The target is a Secretin/TonB short N-terminal domain-containing protein from Halomonas, possibly just one domain of it: MKYRYTAALLLSTLFALPAYAACQSDAVDYDFPAQRLDEALQQLAHRSGCFINTDLTRIADEQAPALSGTYRPEEALWELLKGTGWEGYPTDEGLEVSEREQAWVKARTQALREAVEKRDTLSEDERKAYLEELASLEQSVTELAREQGFISAGEHASYERSLNELAESLETDDQA

The starting binder is a nanobody: EVQLVESGGGLVQAGGSLRLSCVASGILISRNVLAWYRQPPGNERDWVATIDRFGIYYADSVKGRFTVSRDNAKNTLYLQMNSLEPEDTATYYCWDRMRTIWGQGTLVTVSS

Structure prediction before any mutation:
């Protein structure tokens, strides 16, 4: 006794619901006037479909430059943040506006500045050199963020190495 | 006044080499933190390498192909670029971290 089974193909029509815009990675056209940053970010979120995670109370007084051209959402964000000192990054949910890389550099340099100030074995010239280098890290990361609207992963790595080398140098001088 | 002037850019075939120069005035290369950046056409400026008193650090994309050096007597920073690839096509900038000053850039085009 042999059973033959015929598999019936069920043709199901899937009604694809229109996907409401999640943050789209594709470049689109923008034409925004120069305006308040909070207004510009609202227009970016609307045009791109990207949620923008930020503290609106901290950005409310900032001005955004005009934005004209074809950009991916994160690129449009960076153009809007130029001149403001805020940093923009893509996230899983959309975009983020913060000062996270500047804050990270400042926290590291503040800790090292305190260590330099406690070192009584440093010469006046050594102390001055450490303090000038720490100040340059803070000032330069702020200017990079202002110029470009972000701090890249490569830039983070460069700053991390500079900070780690300073910390190691200070520990070596302490043991001398 | 602090000024950085890049030179040595040009057209080179893939696999070729090129040396860029950055001549500084108003600062001493030996006492400052300097970097090379590049901006590919239509893209963001991208970090290439940094030289400070502890050493030289490279972006992963250029490690083993690019070498930074300096000539303190000429107050000049160099970028030796070997095994060039079309994705190395960019305007290359010298940057002083302590004063946040950019050079005007020099264009490198790598043809396939």
């Amino acid at each position: 006794m042999k059973y033959r089974y015929t598999a019936a193909l069920l043709l199901s029509t899937l009604f694809a619901l229109p996907a409401y815009a999640a943050c789209q990675s594709d470049a689109v056209d923008y034409d925004f006037p120069a305006q308040r940053l909070d207004e510009a970010l609202q227009q970016l979120a609307h045009r791109s479909g990207c949620f923008i995670n930020t503290d609106l109370t901290r950005i409310a007084d900032e001005q955004a430059p005009a934005l004209s051209g074809t950009y991916r959402p994160e690129e449009a964000l960076w153009e809007l943040l130029k001149g403001t000192g805020w940093e923009g990054y893509p996230t899983d949910e959309g975009l983020e506006v913060s000062e996270r890389e500047q804050a990270w550099v400042k926290a590291r340099t503040q800790a090292l500045r305190e260590a330099v100030e406690k070192r009584d074995t440093l010469s006046e010239d050594e102390r001055k050199a450490y303090l000038e280098e720490l100040a340059s890290l803070e000032q330069s990361v702020t200017e990079l963020a202002r110029e470009q609207g972000f701090i890249s992963a490569g830039e983070h790595a460069s700053y991390e190495r500079s900070l780690n080398e300073l910390a190691e140098s200070l520990e070596t001088d302490d043991q001398a | 006044e602090v000024q950085l002037v890049e030179s040595g850019g040009g057209l080179v075939q893939a696999g070729g080499s090129l040396r860029l120069s950055c001549v500084a005035s108003g600062i001493l290369i030996s006492r400052n933190v300097l970097a090379w950046y590049r901006q590919p056409p239509g893209n963001e400026r991208d970090w290439v390498a940094t030289i400070d008193r502890f050493g030289i650090y490279y972006a992963d994309s250029v490690k083993g192909r690019f070498t930074v050096s300096r000539d303190n007597a000429k107050n000049t920073l160099y970028l030796q670029m070997n095994s060039l690839e079309p994705e190395d096509t960019a305007t290359y900038y010298c940057w002083d971290r302590m004063r946040t000053i950019w050079g005007q850039g020099t264009l490198v085009t790598v043809s396939s």

The site is mostly helical, running from about Y130 to S169 of the target, with W78, E79 and K82 alongside. Residues are numbered sequentially along each chain, not by an antibody scheme. All structures and binding changes here are a model's predictions, not observations. Each mutant is built on, and compared with, the working design, meaning the best so far.

Problem: In the binder's CDR2, R53 forms a salt bridge with target E133. In CDR3, W95 rests against target S140 and L144. Do R to H at position 53 and W to N at position 95 improve predicted binding?

Solution: No, they make it much worse, and the model cannot place the mutant reliably. Histidine is shorter than arginine and mostly uncharged, while asparagine has little of tryptophan's nonpolar surface. Either loss could be responsible.

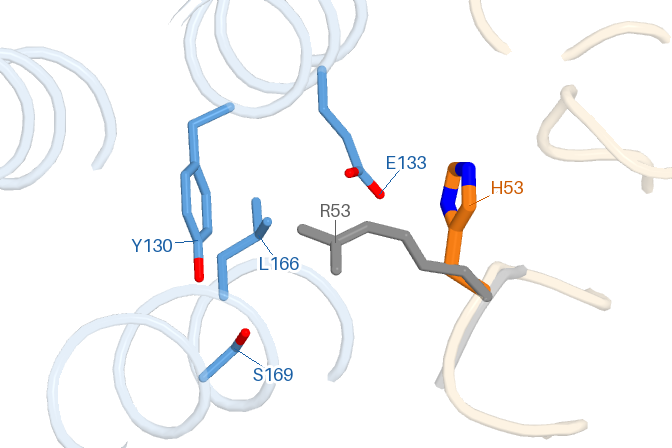
R to H at position 53 near target Y130, E133 and L166, with the old side chain gray, the new one orange and target residues blue. Only one of the repeated predictions is pictured each time, with dashes for its possible hydrogen bonds; the text counts only contacts that most of the models share.

Problem: The binder's F54, in CDR2, lies against target E165, L166 and S169, and W95 covers target S140 and L144. Would F to K at position 54 with W to L at position 95 be a predicted step backward?

Solution: Yes, a large one, with no convincing bound arrangement. Lysine might have paired with target E165, but both substitutions remove an aromatic ring, and the lost packing may matter more.

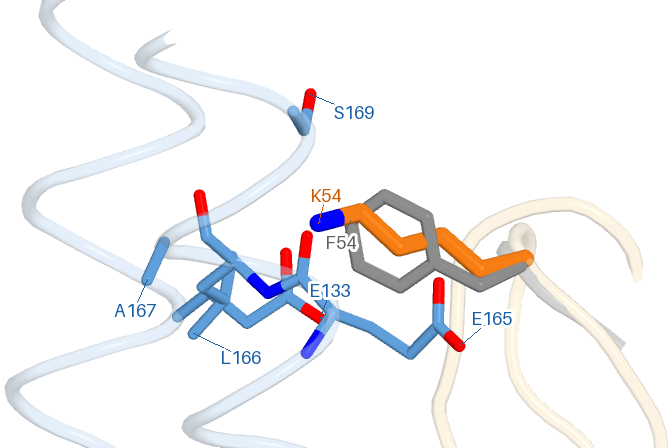
F to K at position 54, near target E165, L166 and S169.

Problem: The binder's R53 pairs with target E133, and M98 in CDR3 touches target S136. Is modelled binding preserved, improved, or reduced following R to N at position 53 and M to T at position 98?

Solution: Sharply reduced, and the binder's placement becomes uncertain. Asparagine cannot form a salt bridge, and threonine has less reach than methionine. Both mutants at position 53 give up its charge, which is suggestive, though each carries a second substitution.

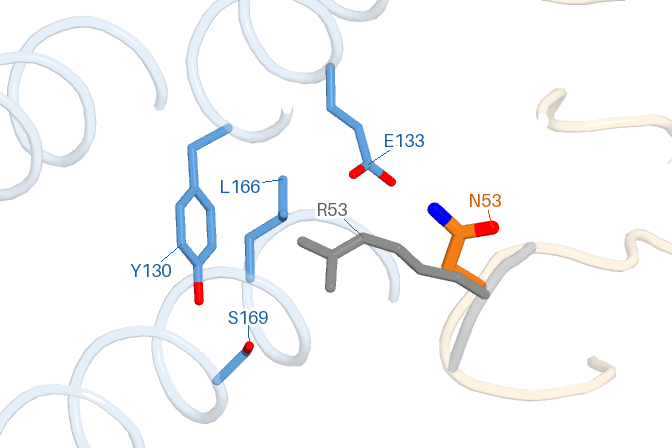
R to N at position 53, near target Y130, E133 and L166.

Problem: In the binder's CDR2, D52 just grazes target S162, while F54 meets target E165, L166 and S169. Do D to S at position 52 and F to Y at position 54 improve predicted binding?

Solution: No, it falls steeply, and no dependable complex emerges. These look like mild substitutions. Tyrosine's hydroxyl may fit poorly, or the aspartate may help shape the loop, but the contacts do not settle it.

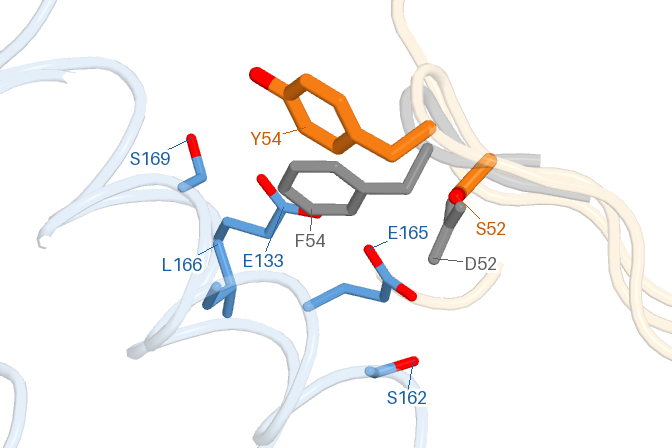
D to S at position 52 and F to Y at position 54, near target S162, E165 and L166.

Problem: The binder's Y57, in CDR2, leans on target R161, and M98 on target S136. Would Y to R at position 57 with M to Y at position 98 set predicted binding back?

Solution: Yes, badly, and the model finds no orientation it trusts. An arginine beside target R161 would bring two positive charges together. The rigid tyrosine at position 98 could also be at fault.

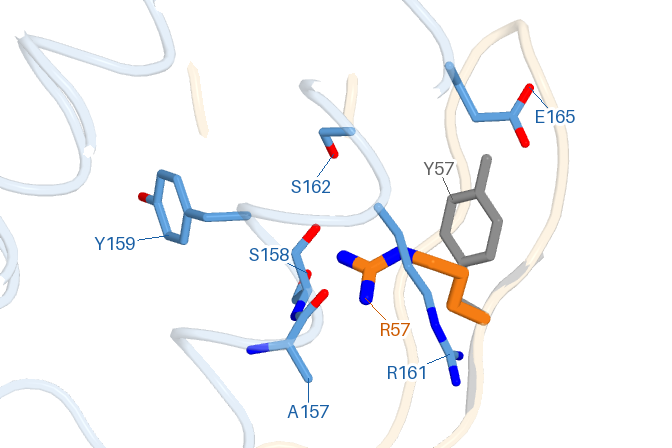
Y to R at position 57, near target A157, S158 and R161.

Problem: In the binder's CDR2, T50 hydrogen-bonds to target S158, and Y58 brushes target R161. Is computed binding preserved, improved, or reduced following T to G at position 50 and Y to P at position 58?

Solution: Greatly reduced. Neither new residue keeps a steady hold on the target, and the binder shifts. Its R53 trades target E133 for E165, and its E44 leaves target W78 and F150. Glycine removes the bonding hydroxyl and proline restricts the backbone, so together they may distort this stretch of the binder.

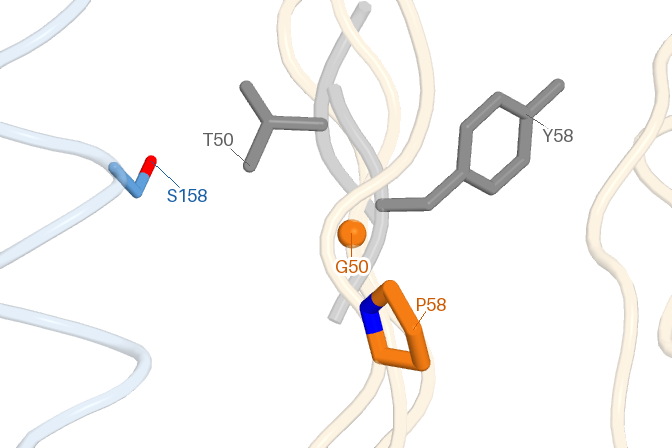
T to G at position 50 and Y to P at position 58, with target S158.

Problem: The binder's Y57 rests on target R161, and T100 in CDR3 on target S140 and E143. Do Y to F at position 57 and T to V at position 100 improve predicted binding?

Solution: Yes, and this mutant becomes the working design. F57 touches target S158 as well as R161, and V100 adds target Q139 to the threonine's contacts. Elsewhere, the binder's M98 reaches target E133, while its D52 comes near the like-charged target E165.

Each substitution drops a hydroxyl that has no modelled hydrogen bond to the target. Burying an unpaired polar group is costly, which may explain the gain, though neither substitution can take the credit alone.

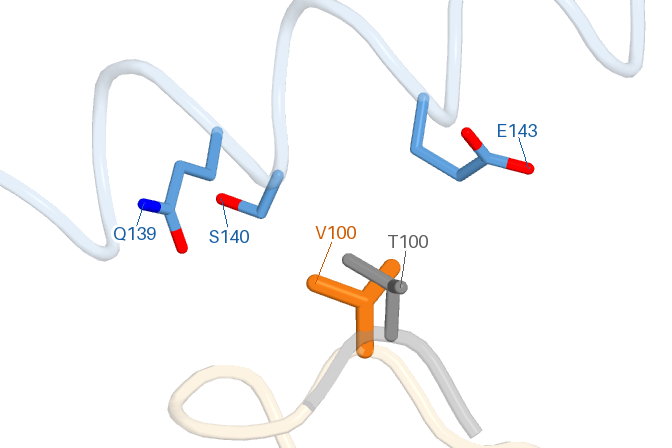
T to V at position 100, with target Q139, S140 and E143.

Problem: The binder's F54 sits on target E165, L166 and S169, and F57 on target S158 and R161. Would F to L at position 54 with F to D at position 57 be a predicted step backward?

Solution: No, more like standing still, so the working design stays. D57 forms a salt bridge with target R161 and touches target G154, while L54 exchanges the ring's three partners for R161. The binder shifts, moving its framework Y37 from packing against target E155 to L144. The new charge pair may roughly offset the lost packing.

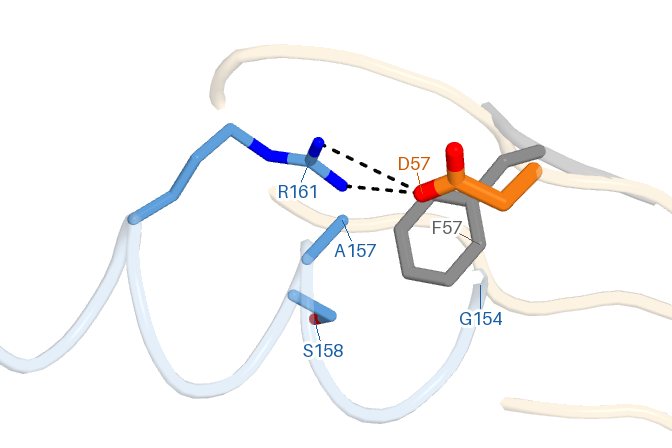
F to D at position 57, with target G154, S158 and R161.

Problem: The binder's D52 lies near target E165, another negative charge, and the backbone of Y58 hydrogen-bonds to target R161. Is predicted binding preserved, improved, or reduced following D to R at position 52 and Y to A at position 58?

Solution: Heavily reduced, with no reliable placement on the target. Reversing the charge could relieve a repulsion, but arginine is much larger and target R161 is also nearby. Alanine can still make a backbone hydrogen bond, although the missing ring may have supported CDR2.

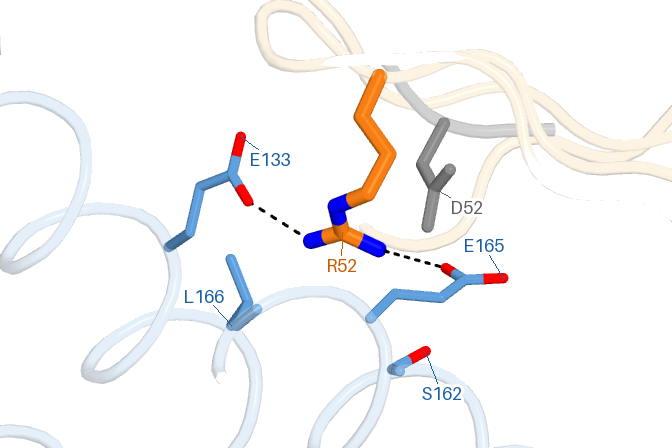
D to R at position 52, near target E133, S162 and E165.

Problem: The binder's R97, in CDR3, hydrogen-bonds to target S136 and S162 and lies along L137 and S140. Does R to Y at position 97 improve predicted binding?

Solution: No, it makes it far worse, and the bound position is left in doubt. This time a single substitution is responsible. Arginine offers a flexible stem for packing and a tip with several hydrogen-bond donors, a combination that a stiff ring probably cannot copy.

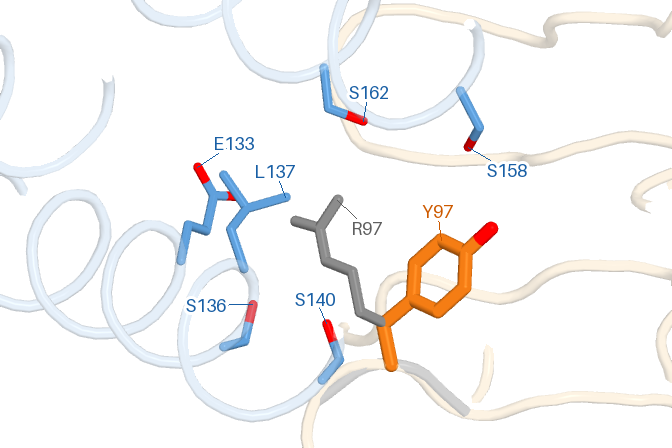
R to Y at position 97, near target S136, L137, S140 and S162.

Problem: The binder's F57 contacts target S158 and R161. Would F to M at position 57 be a predicted step backward?

Solution: No, a step forward, and M57 joins V100 in the working design. Methionine lies against target A157 and R161. The binder's D52 moves away from target E165 and forms a salt bridge with R161. Its E44 gains one with target K82, while swapping one acidic target neighbor, E75, for another, E79. Its R97 loses the hydrogen bond to target S136.

A flexible nonpolar chain may fit this helix better than a ring does, leaving target R161 room to pair with the binder's D52.

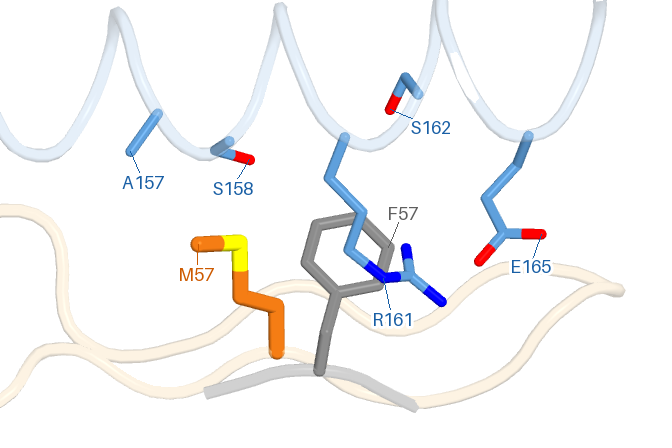
F to M at position 57, with target A157, S158 and R161.

Problem: The binder's F54 covers target E165, L166 and S169, and M57 meets target A157 and R161. Is modelled binding preserved, improved, or reduced following F to Y at position 54 and M to D at position 57?

Solution: Reduced. D57 again pairs with target R161 and touches G154, and the binder again shifts. Y54 contacts target R161 and E165 but misses L166 and S169, and the binder's E44 leaves target W78 and approaches the like-charged E147. The salt bridge apparently does not repay these changes. The earlier D57 mutant held level, but it had leucine at position 54 and faced a weaker working design.

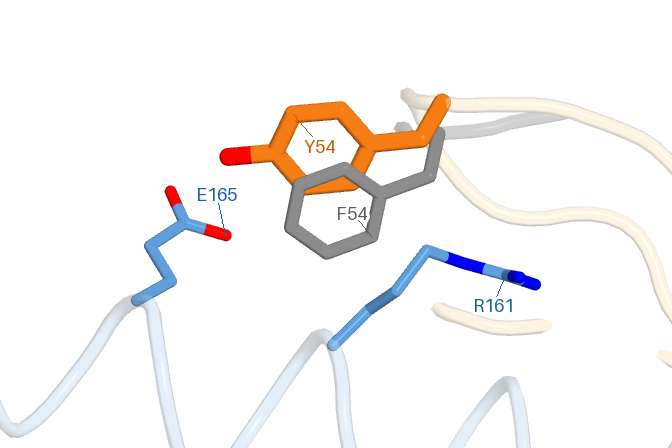
F to Y at position 54, with target R161 and E165.

Problem: The binder's R97 now lies against target L137, S140 and Y159 and hydrogen-bonds to S162. Does R to K at position 97 improve predicted binding?

Solution: No, it drops sharply, and the model cannot settle on a complex. Lysine keeps the positive charge, so charge alone is not enough. As with tyrosine, the likely problem is losing arginine's reach and its flat, hydrogen-bonding guanidinium group.

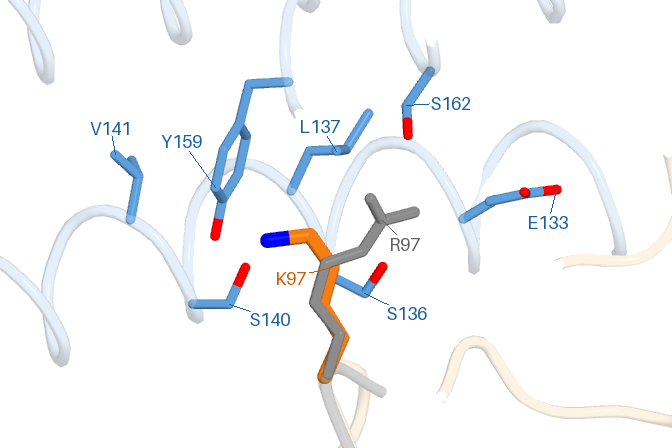
R to K at position 97, near target L137, S140, Y159 and S162.

Problem: The binder's F54 touches target E165, L166 and S169, and R97 spans target L137, S140, Y159 and S162. Would F to E at position 54 with R to S at position 97 set predicted binding back?

Solution: Yes, a long way, with no trustworthy fit. Glutamate would put a negative charge beside target E165, and serine is probably too short to replace arginine's contacts. The other results at position 97 suggest that losing the arginine could be enough by itself.

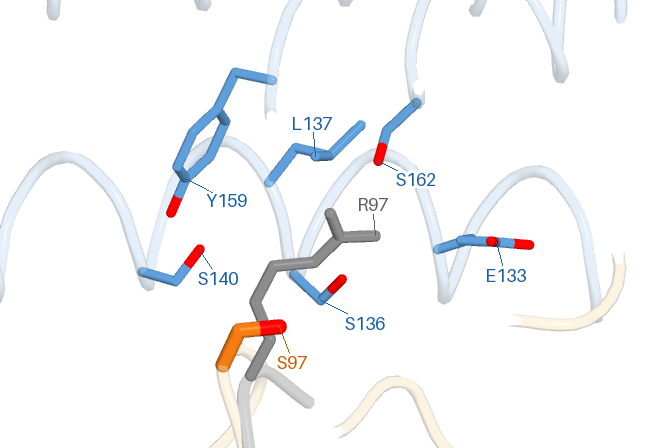
R to S at position 97, near target L137, S140, Y159 and S162.

Problem: The binder's V33, in CDR1, makes only glancing contact with target E133, and F54 rests on target E165, L166 and S169. Is predicted binding preserved, improved, or reduced following V to L at position 33 and F to I at position 54?

Solution: Much reduced. L33 only skims target S158 and S162, and I54 touches target R161 and E165 in place of the ring's full patch. The binder shifts, and both its W47 and T50 lose contact with target S158. Extra bulk at position 33 or the branched shape at 54 may be pushing it out of place.

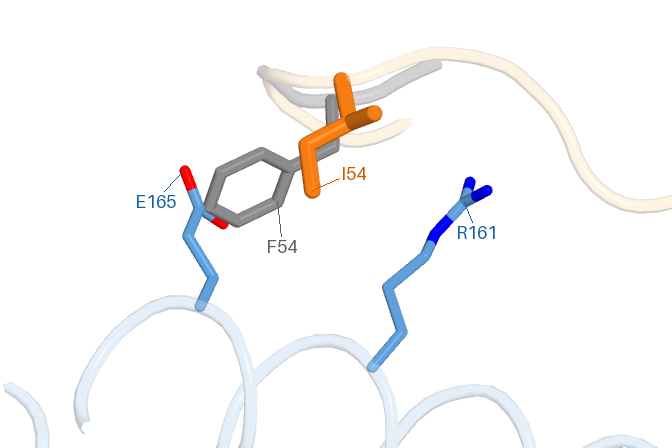
F to I at position 54, with target R161 and E165.

The best design overall carries Y to M at position 57 and T to V at position 100. It has a confidently modelled interface and is predicted to bind better than the starting nanobody: EVQLVESGGGLVQAGGSLRLSCVASGILISRNVLAWYRQPPGNERDWVATIDRFGIMYADSVKGRFTVSRDNAKNTLYLQMNSLEPEDTATYYCWDRMRVIWGQGTLVTVSS

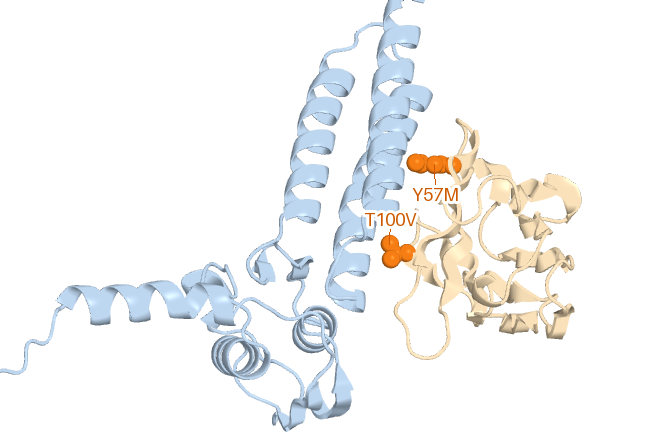
The whole final complex, with the target pale blue, the binder pale orange and the side chains that differ from the start as orange spheres.

For this target, the predictions most clearly favor arginine at binder position 97, reaching across target L137, S140, Y159 and S162. Even lysine is a poor substitute. At position 57 they favor a flexible nonpolar methionine against target A157 and R161, with the binder's D52 supplying the salt bridge to R161. Valine suits position 100, over target S140 and E143, although it was only introduced in a pair.

Paired substitutions also support, less directly, keeping the binder's R53 for target E133, F54 for the patch around target L166, T50 for target S158, W95 for target L144 and M98 for target S136. The binder's framework residues Y37, E44, R45, W47 and W102 contribute modelled contacts too, but were never varied.

The predictions argue against replacing R97, stripping the aromatic rings from positions 54 and 95, or placing glycine and proline together at 50 and 58. They also suggest avoiding like charges beside target R161 or E165, and not counting on a new salt bridge to pay for lost packing.